# Nanobody design against a Bacteroidaceae leucine-rich repeat protein

A loop phenylalanine, with tyrosines, aspartates and a methionine nearby, marks the site studied here. The target is a leucine-rich repeat domain-containing protein from Bacteroidaceae, possibly just one domain of it, and the binder is a nanobody (VHH). All structures and binding effects are predictions from modelled interfaces, not measurements.

Target sequence: MKNSKENNNRMNTSIDLSRSETELCSNAFYGNKTVEKVILPDYADTVPANLFKGCINLKEVTLPMDPDIGEAAFEGCKSLTDIHISFYVGSIATNAFRGCRENIRFHADSSGINPKTLKQHIEKELGHSIELYDISGNLVVSTD

Starting nanobody: EVQLVESGGGLVQAGGSLRLSCVASGIIIDTNVLAWYRQPPGNERDWVATIFKSKTYYADSVKGRFTVSRDNAKNTLYLQMNSLEPEDTATYYCWDFDRRIWGQGTLVTVSS

Residues are numbered sequentially along each chain, without an antibody numbering scheme. The phenylalanine is target F87, and binder V33, T50 and Y57 rest against it. Binder CDR2 also reaches target Y43, D45, M65 and D66, while framework residues Y37 and W47 hydrogen-bond to the target backbone at S111 and G112.

Replacements are always in the binder. Each variant is built on and compared with the reference, the best design so far.

## Y57->D and F97->D

If the binder undergoes Y57->D in CDR2 and F97->D in CDR3, its complex with the target is predicted to form less readily. In the reference, Y57 hydrogen-bonds to target D66 and lies against F87, Y88 and I113, while binder F97 touches target S110. The variant has no reliable pose. Aspartate probably covers these surfaces poorly and, at 57, may repel target D66, but the two effects cannot be separated. The reference stays.

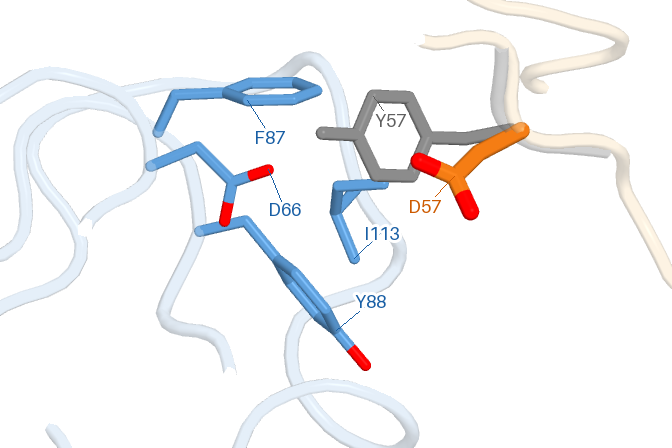
Y57->D laid onto the reference pose near target D66, F87, Y88 and I113, with the old side chain gray, the new one orange and target residues blue. Dashes in these pictures mark polar contacts in a single prediction; the text follows the consensus of the predictions, so the two can differ.

## T50->I

T50->I in CDR2 leaves the nanobody a weaker binder in the prediction. Threonine sits against target F87, and with isoleucine the model cannot place the binder confidently. Isoleucine is larger and has no hydroxyl, so the inference is that this spot needs something small or polar despite its aromatic neighbour. Threonine stays.

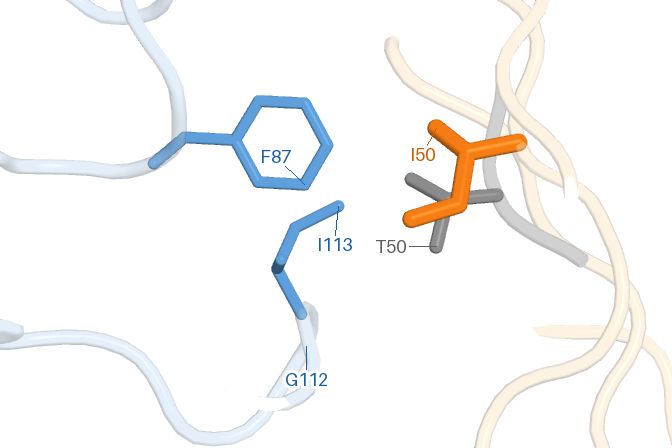
T50->I beside target F87, G112 and I113.

## F52->S and K53->Q

From what the model says, F52->S with K53->Q, both in CDR2, likely diminishes binding. Binder F52 spans target Y43, M65 and D66, and K53 forms a salt bridge with target D45 and a hydrogen bond to the Y43 backbone. No dependable pose emerges for the variant. Serine gives up the ring and glutamine the charge, and either loss could be responsible. Neither is kept.

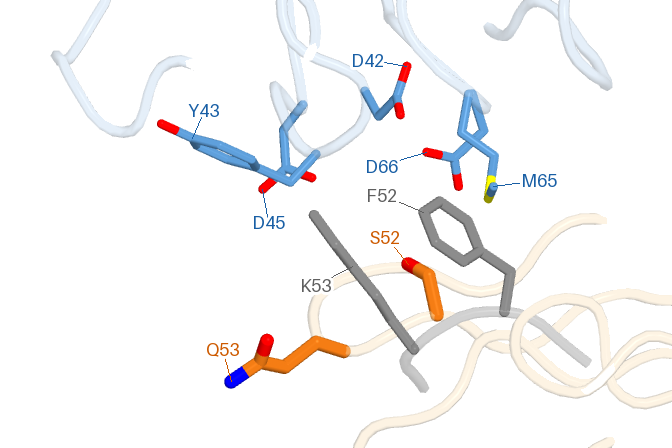
F52->S and K53->Q among target D42, Y43, D45, M65 and D66.

## F97->L

With F97->L in CDR3, the complex is expected to form more readily. Phenylalanine touches only target S110, whereas leucine keeps that contact and also meets F87. Binder W95 gains a hydrogen bond to target S111. The smaller, more flexible side chain seems to fit better beside the target's ring. This variant becomes the reference.

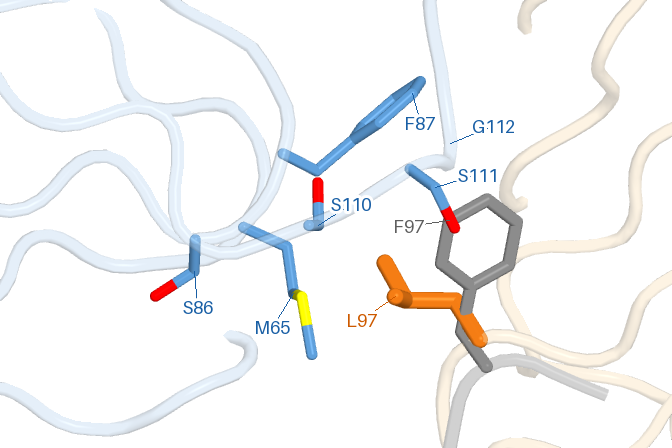
F97->L near target M65, F87, S110 and S111.

## T31->N and F52->Y

T31->N in CDR1 and F52->Y in CDR2 make the nanobody a stronger predicted binder. Threonine only grazes target Y43, while asparagine settles against it. Tyrosine retains the phenylalanine's contacts with target Y43, M65 and D66, and binder V33 and L97 now also reach M65. Closer packing around Y43 and M65 may explain the gain, though neither replacement can be credited alone. Both carry forward.

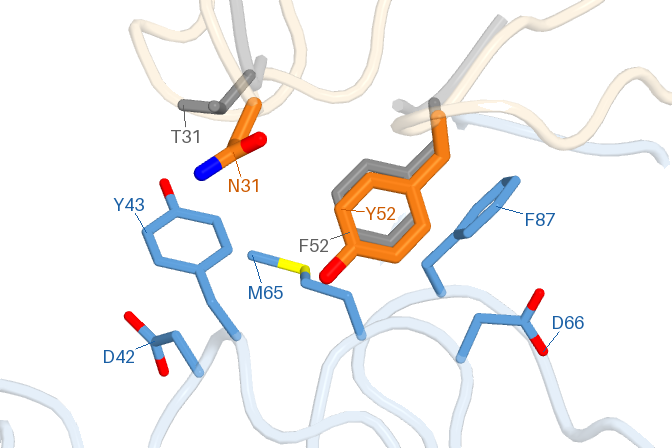
T31->N and F52->Y with target Y43, M65, D66 and F87.

## Y52->I and K55->P

According to the model, Y52->I with K55->P likely diminishes binding sharply. The reference uses Y52 to cover target Y43, M65 and D66, and K55 to form a salt bridge with D66. The variant finds no trustworthy pose. Isoleucine lacks the broad flat face of a ring, and proline removes a charge and may distort CDR2. The reference is unchanged.

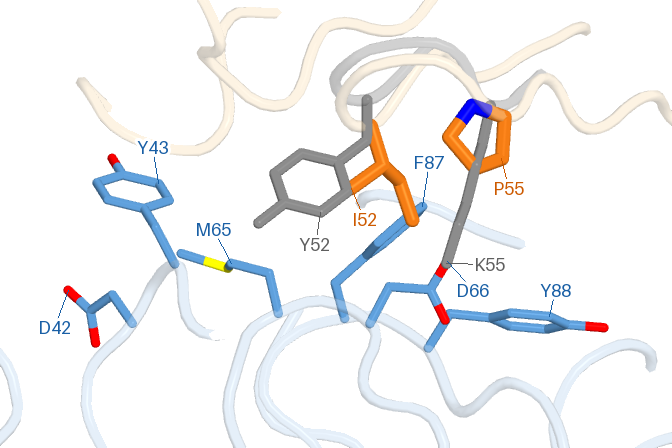
Y52->I and K55->P laid onto the reference pose near target Y43, M65 and D66.

## T50->K

If the binder undergoes T50->K, the modelled complex forms much less readily. In the current reference, T50 both touches target F87 and hydrogen-bonds to the G112 backbone. With lysine, the binder's placement is uncertain. A long, charged side chain probably finds neither room nor a compensating charge here, which agrees with the isoleucine result. Threonine again stays.

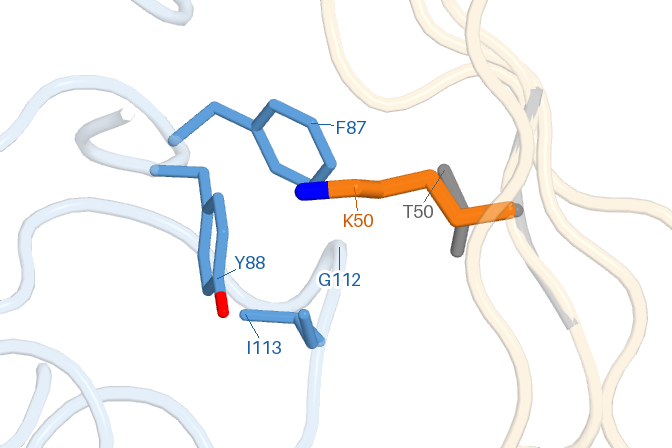
T50->K laid onto the reference pose beside target F87, Y88, G112 and I113.

## D30->G and D98->Q

D30->G in CDR1 and D98->Q in CDR3 leave the nanobody a stronger binder by prediction. Position 30 has no lasting target contact before or after. Binder D98 hydrogen-bonds to target Y43 and lies against it; glutamine keeps the bond but packs against M65 instead. Binder N32 gains a hydrogen bond to Y43, and V33 loses touch with M65. Shedding negative charge near an acidic site may help, as may glutamine's longer reach. Both replacements join the reference.

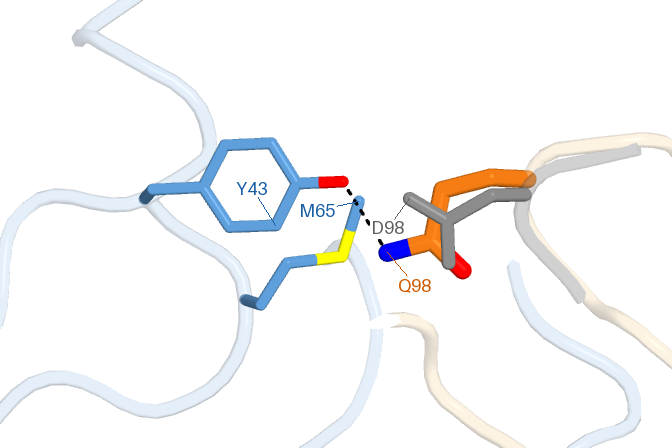
D98->Q next to target Y43 and M65.

## N32->H and T50->S

From what the model says, N32->H in CDR1 with T50->S likely enhances binding. Histidine gives up the asparagine's hydrogen bond and only brushes target Y43. Serine preserves the threonine's contact with target F87 and its bond to the G112 backbone. The contacts do not explain the gain, although serine fits the idea that position 50 suits a small hydroxyl side chain. The pair carries forward.

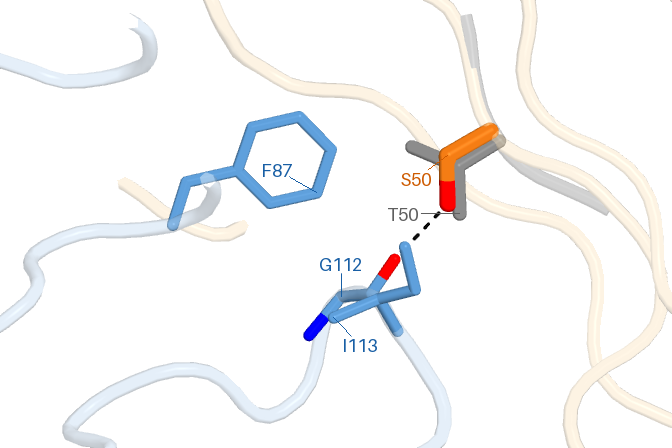
T50->S beside target F87, G112 and I113.

## N31->T and Y57->F

After N31->T and Y57->F, the complex is predicted to form less readily. Threonine does not hold the asparagine's contact with target Y43. Phenylalanine still covers target F87, Y88 and I113 but, lacking a hydroxyl, drops the bond to D66. Binder Y52 and K53 also lose their contacts with Y43, and W95 loses its bond to target S111. The interface appears to loosen broadly, and either replacement could be the cause. Neither is kept.

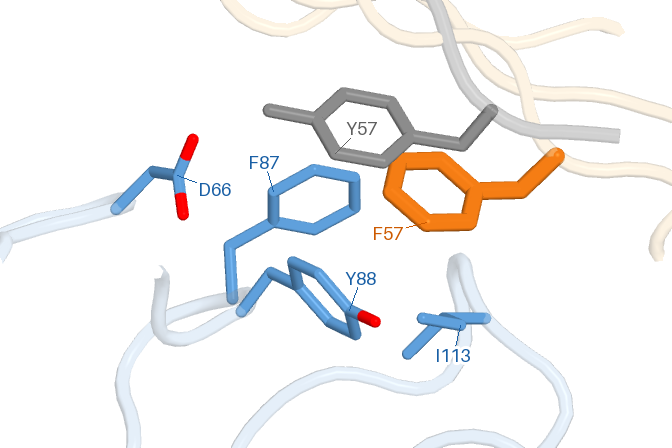
Y57->F with target D66, F87, Y88 and I113.

## N31->L and H32->F

N31->L and H32->F leave the nanobody a weaker binder in the model. Leucine touches target Y43 as asparagine does, and phenylalanine, like histidine, hardly reaches it. Binder Q98, however, loses its hydrogen bond to Y43. A more hydrophobic CDR1 thus adds no contact and may disturb the polar arrangement around that tyrosine. The reference stays.

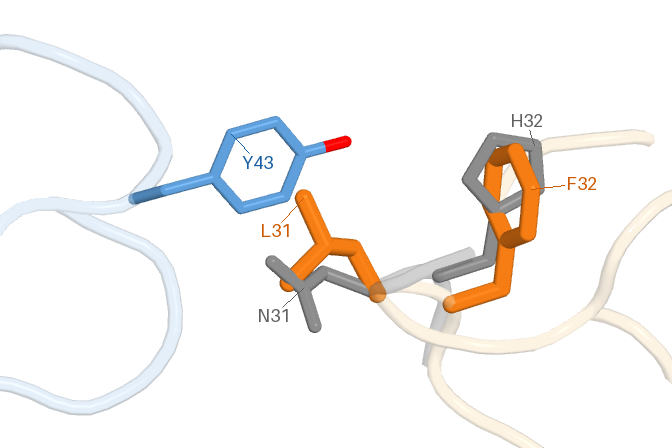
N31->L and H32->F near target Y43.

## V33->I and A35->Y

The model suggests that V33->I with A35->Y, both in CDR1, likely diminishes binding. Isoleucine adds target M65 to the valine's contact with F87. Alanine scarcely meets target G112, whereas tyrosine lies against F87 and G112 and bonds to the G112 backbone. Binder Y57 also gains packing against target D66.

In exchange, binder W47 and S50 lose their bonds to the G112 backbone, and N31 leaves target Y43. The extra bulk seems to displace existing interactions that are worth more than the new ones. Both replacements are dropped.

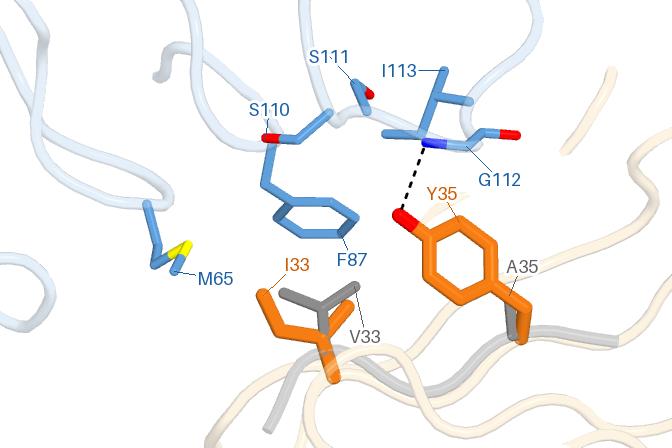
V33->I and A35->Y among target M65, F87, S111 and G112.

## N31->D and S50->Y

If the binder undergoes N31->D and S50->Y, the complex is expected to form far less readily. Aspartate retains only a glancing contact with target Y43. Tyrosine touches target F87, G112 and I113 but lacks the serine's bond to the G112 backbone. Binder W47 and W95 lose their bonds to target G112 and S111, although K55 gains one to the D66 backbone. The ring probably crowds the G112 loop, and the added negative charge may also cost something. The reference is unchanged.

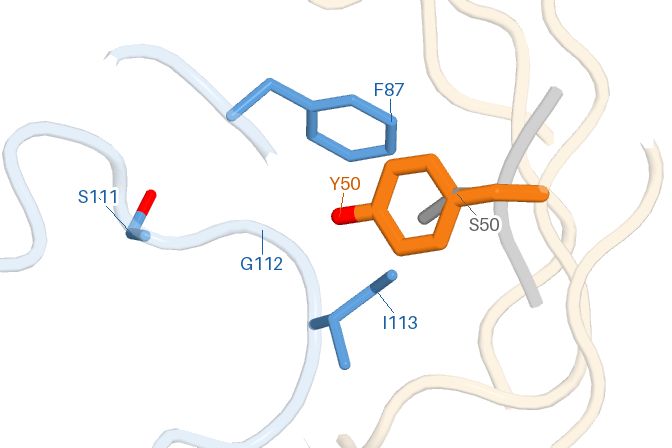
S50->Y beside target F87, S111, G112 and I113.

## Y52->L and L97->I

Y52->L and L97->I leave the nanobody a much weaker predicted binder. Leucine at 52 keeps target Y43 and M65 but trades D66 for F87. At 97, where leucine now touches only target F87, isoleucine touches F87 and S110. Such modest shifts do not account for so large a drop, though losing the ring at 52 is a plausible contributor. Neither is kept.

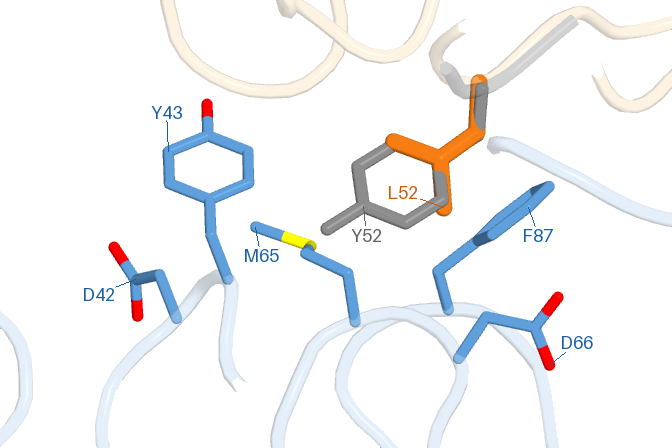
Y52->L with target Y43, M65, D66 and F87.

## Y52->E and Y57->I

From what the model says, Y52->E with Y57->I likely diminishes binding greatly. Both tyrosines contact target D66, and between them they cover Y43, M65, F87, Y88 and I113. Without them, no convincing pose appears. Glutamate probably clashes in charge with D66, and isoleucine offers neither a ring nor a hydrogen bond. The reference stands.

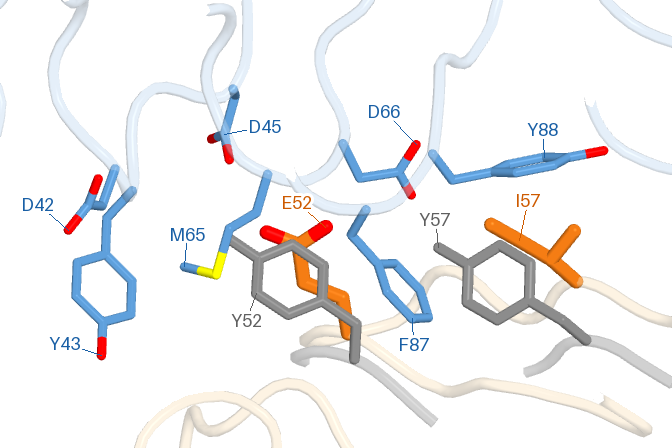
Y52->E and Y57->I among target Y43, M65, D66, F87 and Y88.

## The final design

The best design is the reference reached with N32->H and T50->S, which also carries D30->G, T31->N, F52->Y, F97->L and D98->Q. It is predicted to bind far better than the start, and its interface is modelled with confidence.

Final sequence: EVQLVESGGGLVQAGGSLRLSCVASGIIIGNHVLAWYRQPPGNERDWVASIYKSKTYYADSVKGRFTVSRDNAKNTLYLQMNSLEPEDTATYYCWDLQRRIWGQGTLVTVSS

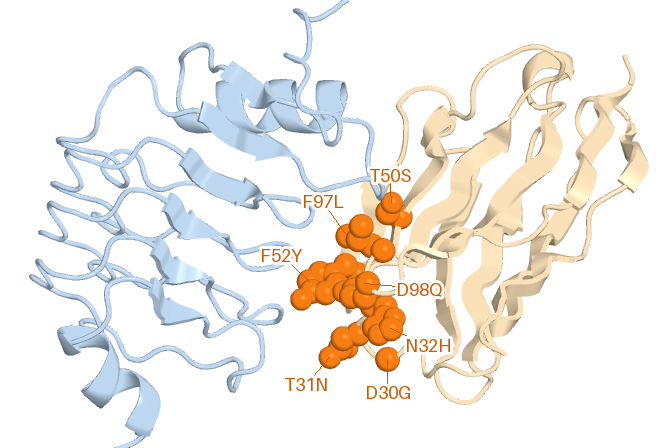
The whole final complex, with the target pale blue, the binder pale orange and side chains that differ from the start as orange spheres.

## What this target wants

The predictions favor compact side chains around target F87: valine at binder 33, leucine at 97, and serine or threonine at 50, where a hydroxyl can reach the G112 backbone. Binder Y37, W47 and W95 hydrogen-bond to target S111 and G112, and bulk at 35 or 50 appears to disrupt this region.

They also favor an aromatic ring at binder 52, over target Y43, M65 and D66, and tyrosine at 57, which covers F87, Y88 and I113 while bonding to D66. Lysines at 53 and 55 complement target D45 and D66, and neutral amides at 31 and 98 suit Y43. These preferences rest on paired replacements and are less certain than those at 50 and 97.

The changes to avoid, on these predictions, are new acidic residues at the interface, loss of either CDR2 ring, a more hydrophobic pair at 31 and 32, and large side chains that gain contacts at the expense of existing backbone hydrogen bonds.